How does a small antibody domain grip a surface that is partly oily and partly charged? The target, an FHA domain-containing protein from Chitinophaga, presents exposed aromatic rings, small polar loop residues and acidic side chains close together. A binder has to cover the rings without leaving nearby polar groups buried and unpaired.

Target sequence: MEKIATPIGIRLTNKVTNRYFELKFFNAAHFGREKMGKSIFNDNSISRNHCMIKLIKDDYWVVDVGSTYGTFVEVDGEDIACTSLVQLQNGGTLKLATIPFLVEYIY

Starting binder, a 116-residue nanobody: EVQLVESGGGLVQAGGSLRLSCAASGSTISDHLVGWYRQAPGKQRVVVASIIPDGSTNYSNSVKGRFTISRDNAKNTVYLQMNSLKPEDTAVYYCWLKIGSEGDYWGQGTQVTVSS

Here is the predicted structure of the unmutated complex.
Amino acid sequence: MEKIATPIGIRLTNKVTNRYFELKFFNAAHFGREKMGKSIFNDNSISRNHCMIKLIKDDYWVVDVGSTYGTFVEVDGEDIACTSLVQLQNGGTLKLATIPFLVEYIY
Amino acid sequence: EVQLVESGGGLVQAGGSLRLSCAASGSTISDHLVGWYRQAPGKQRVVVASIIPDGSTNYSNSVKGRFTISRDNAKNTVYLQMNSLKPEDTAVYYCWLKIGSEGDYWGQGTQVTVSS
Repeated sequence: MEKIATPIGIRLTNKVTNRYFELKFFNAAHFGREKMGKSIFNDNSISRNHCMIKLIKDDYWVVDVGSTYGTFVEVDGEDIACTSLVQLQNGGTLKLATIPFLVEYIY
Repeated sequence: EVQLVESGGGLVQAGGSLRLSCAASGSTISDHLVGWYRQAPGKQRVVVASIIPDGSTNYSNSVKGRFTISRDNAKNTVYLQMNSLKPEDTAVYYCWLKIGSEGDYWGQGTQVTVSS
């Protein structure tokens, strides 16, 4: 039987600036300029409450929560708009507006 | 009422170029996220390119370096210049406008077919 670790949070690293933001949270949390401020250099293209990240079993999923410029996830070289829940891969890419972030699970 | 009308699709040989246009009415595209989706047969709709008011652009990795999004604010029109076309680019291309408080709008789509 395979042993599976449940993550306790997410680290988002801005792929252009290499600044990062970490959040440990139970179940679900909103992400955006309000929480991420310094790590996104107060970029106004990212909404105060931009998206929600939710833990389902052992994986994170993201949905846009009315952002001005959208939330996108890269899957196999293509960008999927997060108009409904989309899975975030550990090591994958999340785009808030035009800004790409490396997604890492925290254990 | 927001309306988006795409044009410029068609049949083209691999390696060729096409330029798609999307004329918008009922909203000013320079105030919002505007861009292009595509949907190939049997696949989900994916984002190809987008541009926001400050001029920042985003491209999917599959088209980066080959496609260029631009806009003409005076004509309220967004363009997609598609170069070095491949059979994999065959899809219906949709113009897309996101108005945060109102939701998303798209056009009827324009077919692009790239033959080998």

Residues are numbered sequentially along each chain, without an antibody numbering scheme. Nothing here rests on measured binding: every structure and every effect is a prediction.

In the starting model, the nanobody's CDR loops gather around the target's Tyr69, Phe72 and Thr98, while its framework lies along target residues Gly77 to Ile80. Each variant is compared with the baseline, the best design up to that point.

## Variant 1: I52L and S56A

With the CDR2 swaps I52L and S56A, predicted binding strength is far lower than for the starting design. The binder's Ile52 rests against the target's Tyr69 and Thr98, and its Ser56 also meets Thr98. The variant has no reliable docked structure, so its contacts are unknown. Moving a branch point or removing a hydroxyl could each disturb the fit.

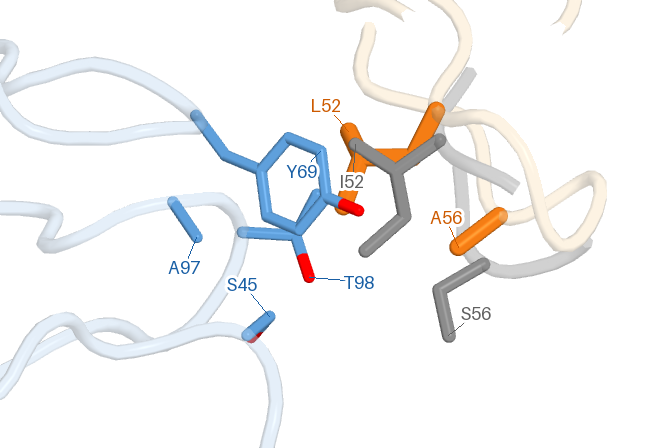
I52L and S56A near the target's Tyr69 and Thr98, with old side chains gray, new ones orange and target residues blue. In every panel, a dashed line is a polar contact in that particular model; only those that persist from model to model count as bonds in the text.

## Variant 2: G100A and D104G

The variant carrying G100A and D104G, both in CDR3, is the weaker predicted binder. Ala100 grazes the target's Ser67 and Thr68, where glycine grazed only Ser67, and position 104 loses a faint touch on target Thr83. Elsewhere, binder Tyr37 reaches target Ala81, and binder Lys98 hydrogen-bonds to the backbone of target Ser67. These contacts do not explain the decline, and neither swap is kept.

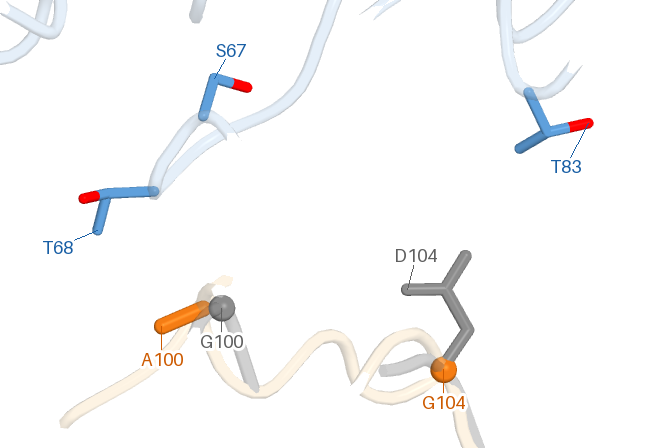
G100A and D104G with the target's Ser67, Thr68 and Thr83.

## Variant 3: L33I and T57L

Introduced together, L33I in CDR1 and T57L in CDR2 give a modelled affinity that is severely compromised. In the baseline, binder Leu33 leans on the target's Tyr69, while binder Thr57 only brushes target Thr98. The variant cannot be placed with confidence. One swap reshapes a hydrophobic contact and the other replaces a small polar side chain with an oily one, but this pair cannot separate their effects.

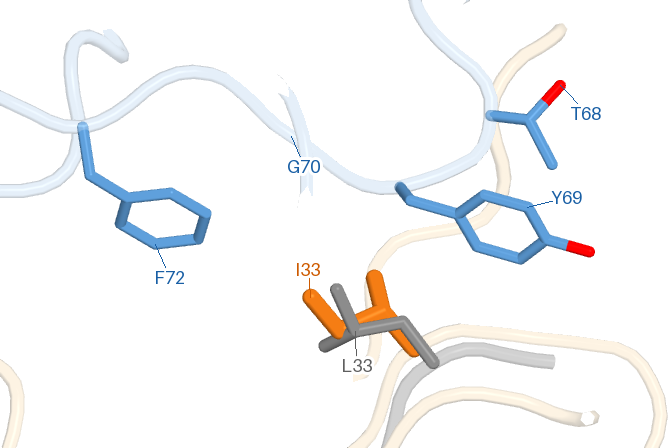
L33I beside the target's Tyr69 and Phe72.

## Variant 4: L33I and N58S

Pairing L33I with the CDR2 swap N58S raises predicted binding strength. The binder's Ile33 covers target Tyr69 as leucine did. Its Ser58 retains asparagine's hydrogen bond to target Lys95 and its contact with Thr98, but gives up the bond to Asp79 and the packing against Lys95. Binder Ser56 also eases away from Thr98.

A smaller polar residue may sit more comfortably here, though the contacts show no obvious gain. Isoleucine is evidently tolerated, which casts suspicion on T57L in the previous variant. Both L33I and N58S enter the baseline.

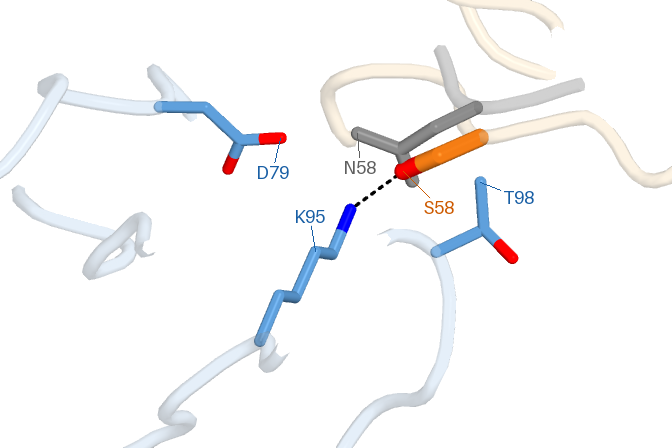
N58S among the target's Asp79, Lys95 and Thr98.

## Variant 5: H32Y

The H32Y variant, altered in CDR1, is expected to bind much more weakly than the baseline. Histidine and tyrosine at binder position 32 both just skim the target's Tyr69, so the contacts leave the loss unexplained. The histidine may matter for the shape of its own loop, and it stays.

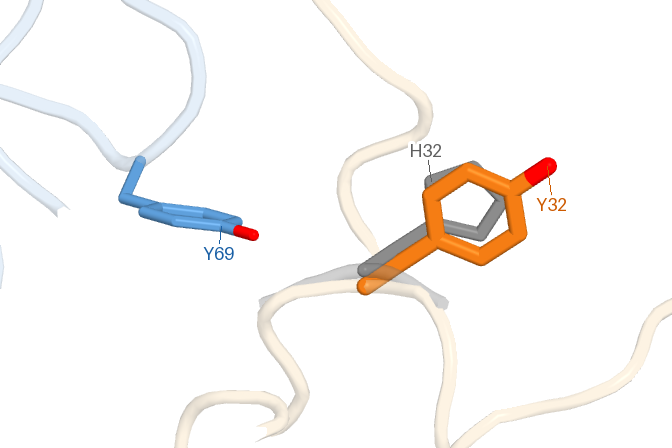
H32Y next to the target's Tyr69.

## Variant 6: D31V and H32N

Together, the CDR1 swaps D31V and H32N sharply reduce computed affinity. Binder Val31 comes lightly against target Tyr69, where aspartate had no lasting contact, and Asn32 stays as peripheral to that ring as histidine was. Again the contacts offer no explanation. Both variants lacking His32 fare badly, although here the lost aspartate could also contribute.

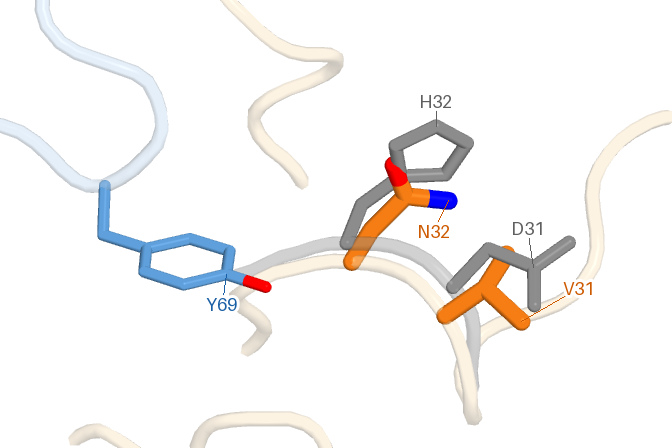
D31V and H32N near the target's Tyr69.

## Variant 7: I33Y

Predicted binding strength for the I33Y variant is far below the baseline's. The binder's Ile33 lies against target Tyr69, and with tyrosine in its place no dependable complex emerges. Aromatic rings often pair well, but a rigid ring tipped with a hydroxyl probably does not fit the space that an aliphatic side chain fills here.

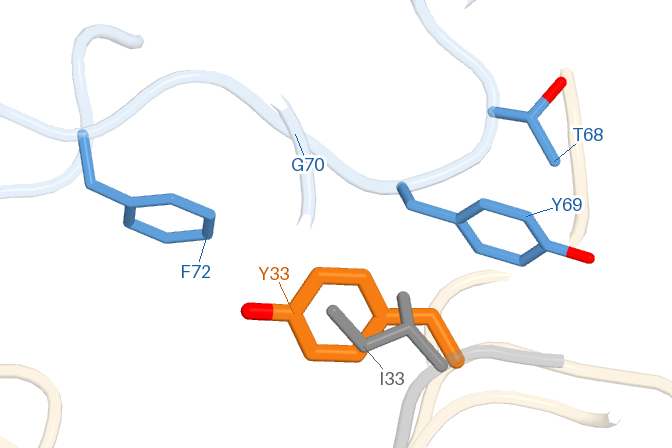
I33Y facing the target's Tyr69 and Phe72.

## Variant 8: K98Y

Built from the same baseline, the CDR3 variant K98Y is by far the weaker predicted binder. The binder's Lys98 lies across the target's Tyr69 and Gly70, whereas the tyrosine variant finds no convincing placement. Lysine offers a slender hydrocarbon chain as well as a charge, and it may follow this loop in a way that a broad ring cannot.

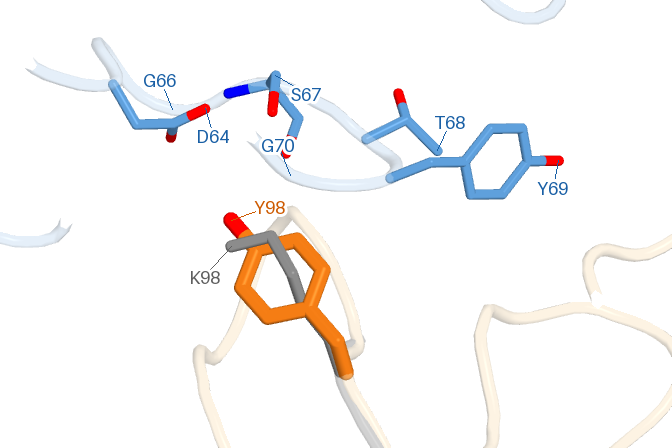
K98Y, laid onto the earlier design's pose, by the target's Thr68, Tyr69 and Gly70.

## Variant 9: W96L

Introduced at the base of CDR3, W96L gives an expected affinity that is heavily compromised. The binder's Trp96 presses against target Phe72, and without it the binding geometry becomes uncertain. Leucine is also hydrophobic, so the loss suggests that this spot needs the size or flat aromatic face of the indole.

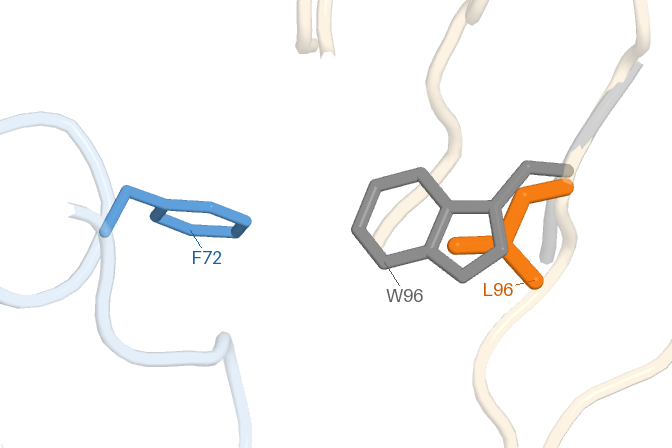
W96L, laid onto the earlier design's pose, opposite the target's Phe72.

## Variant 10: I33Y and G100Q

With I33Y and G100Q, modelled binding strength is far lower than for the baseline. Binder Ile33 ordinarily covers target Tyr69, and binder Gly100 hovers at the edge of target Ser67 and Thr68. No trustworthy docked structure results. Since I33Y alone has a similar effect, little can be learned about glutamine except that it brings no rescue.

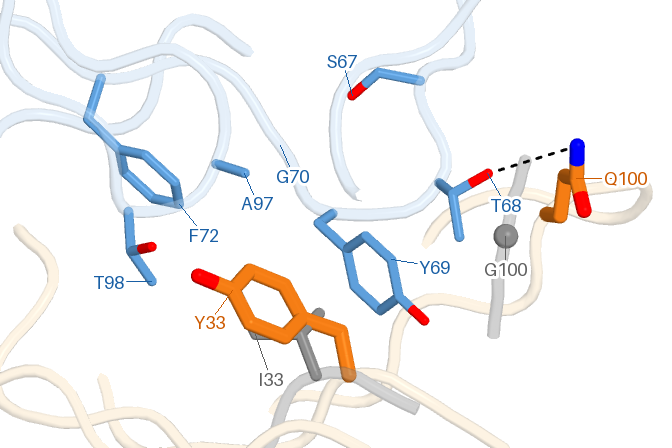
I33Y and G100Q near the target's Ser67, Thr68, Tyr69 and Phe72.

## Variant 11: I33L and S101A

The variant with I33L and the CDR3 swap S101A is predicted to be neither clearly stronger nor weaker. Binder Leu33 takes over the contact with target Tyr69, Ala101 loses serine's fleeting touch on target Gly66, and binder Lys98 extends to target Thr68. Leucine and isoleucine appear roughly interchangeable here, which hints that N58S supplied the earlier gain. The baseline is unchanged.

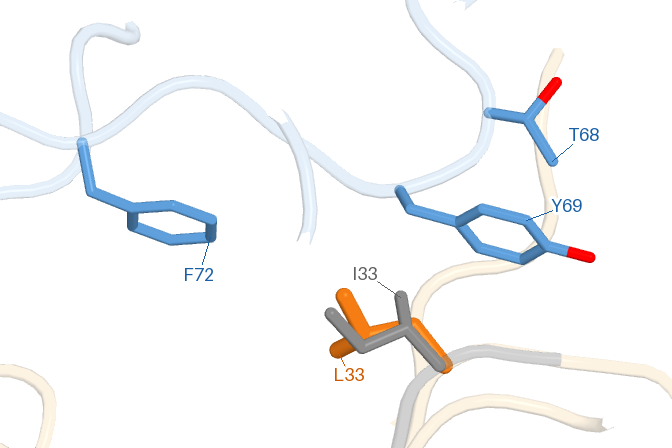
I33L beside the target's Thr68, Tyr69 and Phe72.

## Variant 12: I33M and G100A

Introduced into the binder, I33M and G100A give a computed affinity that is improved. Met33 keeps the contact with target Tyr69 and also reaches Phe72. Ala100 settles against target Thr68, which glycine only skirted, and binder Lys98 now meets Thr68 too.

Methionine's flexible, sulfur-bearing chain suits aromatic neighbors, while alanine adds a small nonpolar surface. Either could account for the gain, and G100A's earlier pairing with D104G does not settle its role. Both swaps are carried forward.

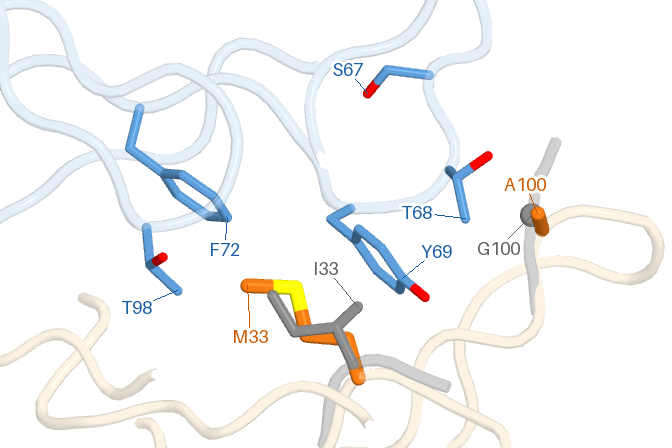
I33M and G100A with the target's Thr68, Tyr69 and Phe72.

## Variant 13: I52T

Predicted binding strength for the I52T variant is lower than for the new baseline. The binder's Ile52 spans target Tyr69 and Thr98, but threonine holds only Tyr69. An added contact between binder Tyr37 and target Ala81 does not compensate. Threonine branches at the same carbon as isoleucine, so the likely cost is its shorter reach and greater polarity.

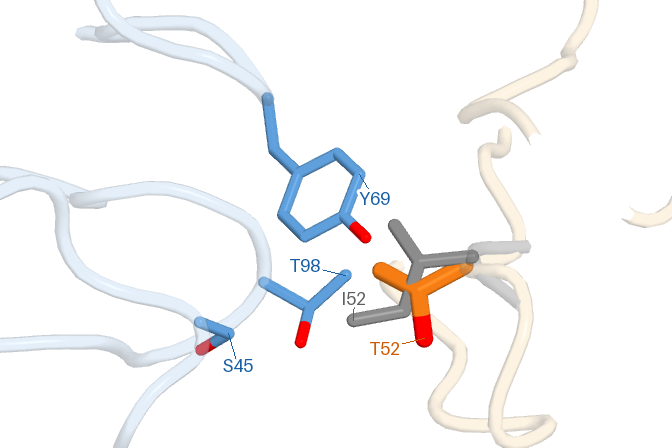
I52T near the target's Ser45, Tyr69 and Thr98.

## Variant 14: M33V and P53Y

The variant combining M33V with the CDR2 swap P53Y is a much weaker binder in the prediction. In the baseline, binder Met33 bridges target Tyr69 and Phe72, and binder Pro53 also flanks Tyr69. The variant's position on the target is unresolved. Valine may be too short, or replacing proline with a bulky ring may distort CDR2, and the two possibilities cannot be told apart.

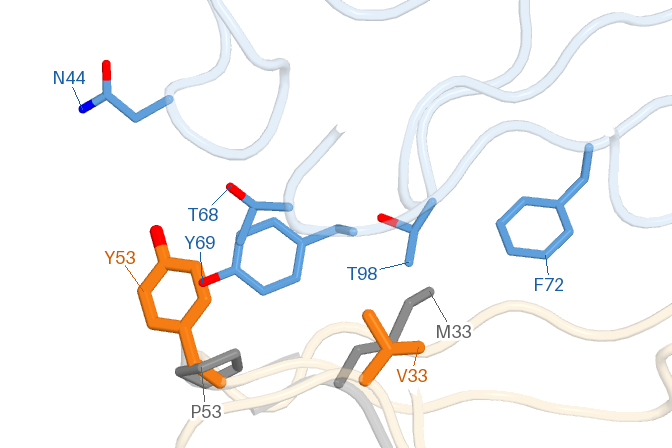
M33V and P53Y around the target's Tyr69 and Phe72.

## Variant 15: S56R

Introduced into CDR2, S56R improves the predicted affinity. The binder's Ser56 makes only glancing contact with target Thr98, whereas arginine forms a salt bridge with target Asp43. The long, positively charged side chain reaches a carboxylate that serine left unengaged, which plausibly explains the gain. Arg56 joins the baseline.

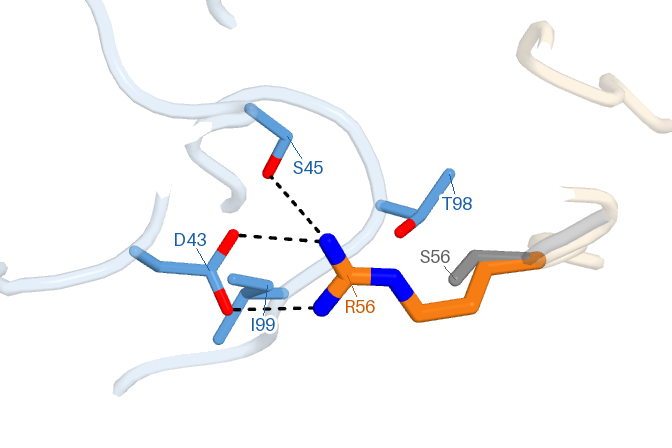
S56R with the target's Asp43, Ser45 and Thr98.

## Variant 16: S58L and Y59Q

With S58L and Y59Q, both in CDR2, expected binding strength falls below the baseline's. Binder Leu58 lies against target Lys95 and Thr98 but cannot make serine's hydrogen bond to Lys95. The backbone hydrogen bond from binder Tyr59 to that lysine also disappears, leaving Gln59 only loosely beside target Asp79 and Lys95. Although binder Asn61 gains packing on target Glu74, depriving the charged lysine of these polar partners probably costs more. Neither swap is kept.

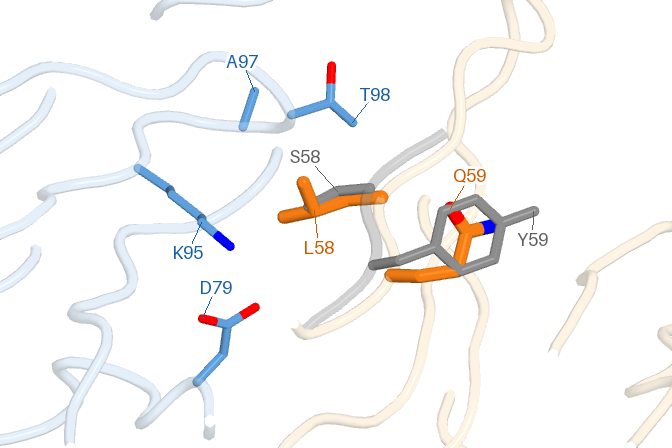
S58L and Y59Q near the target's Asp79, Lys95 and Thr98.

## What the target asks of a binder

The best design is variant 15, which differs from the start by L33M, S56R, N58S and G100A. It is predicted to bind far more strongly than the starting nanobody, with a confidently modelled interface.

Final sequence: EVQLVESGGGLVQAGGSLRLSCAASGSTISDHMVGWYRQAPGKQRVVVASIIPDGRTSYSNSVKGRFTISRDNAKNTVYLQMNSLKPEDTAVYYCWLKIASEGDYWGQGTQVTVSS

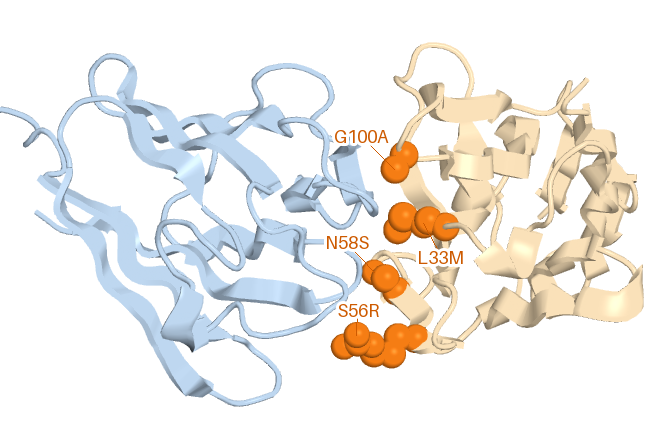
The final complex, with the target pale blue, the binder pale orange and the side chains that differ from the start as orange spheres.

The predictions favor close, well-shaped cover for the target's Tyr69 and Phe72. Binder position 33 suits a medium-sized nonaromatic hydrophobe, with methionine reaching both rings. The binder's Trp96 supplies a broad face for Phe72, Ile52 spans Tyr69 and Thr98, and Pro53 flanks Tyr69. Slender Lys98 and small Ala100 on the binder follow the target loop around Thr68.

Around this center, the models favor polar complements: binder Arg56 for target Asp43, and binder Ser58 with the Tyr59 backbone for target Lys95. The framework, never varied here, provides the rest. Its Arg38 pairs with target Glu78, Gln44 and Val46 cover Ile80, Val47 meets Phe72 and the Asp79 backbone, and Asn61 and Ser62 hydrogen-bond with Glu74, Gly77 and Glu78.

The predictions argue against tyrosine at binder positions 32, 33 and 98, against shrinking Trp96 or Ile52, and against stripping hydrogen bonds from the target's Lys95. Even a binder residue that hardly meets the target, such as His32, may be needed where it is.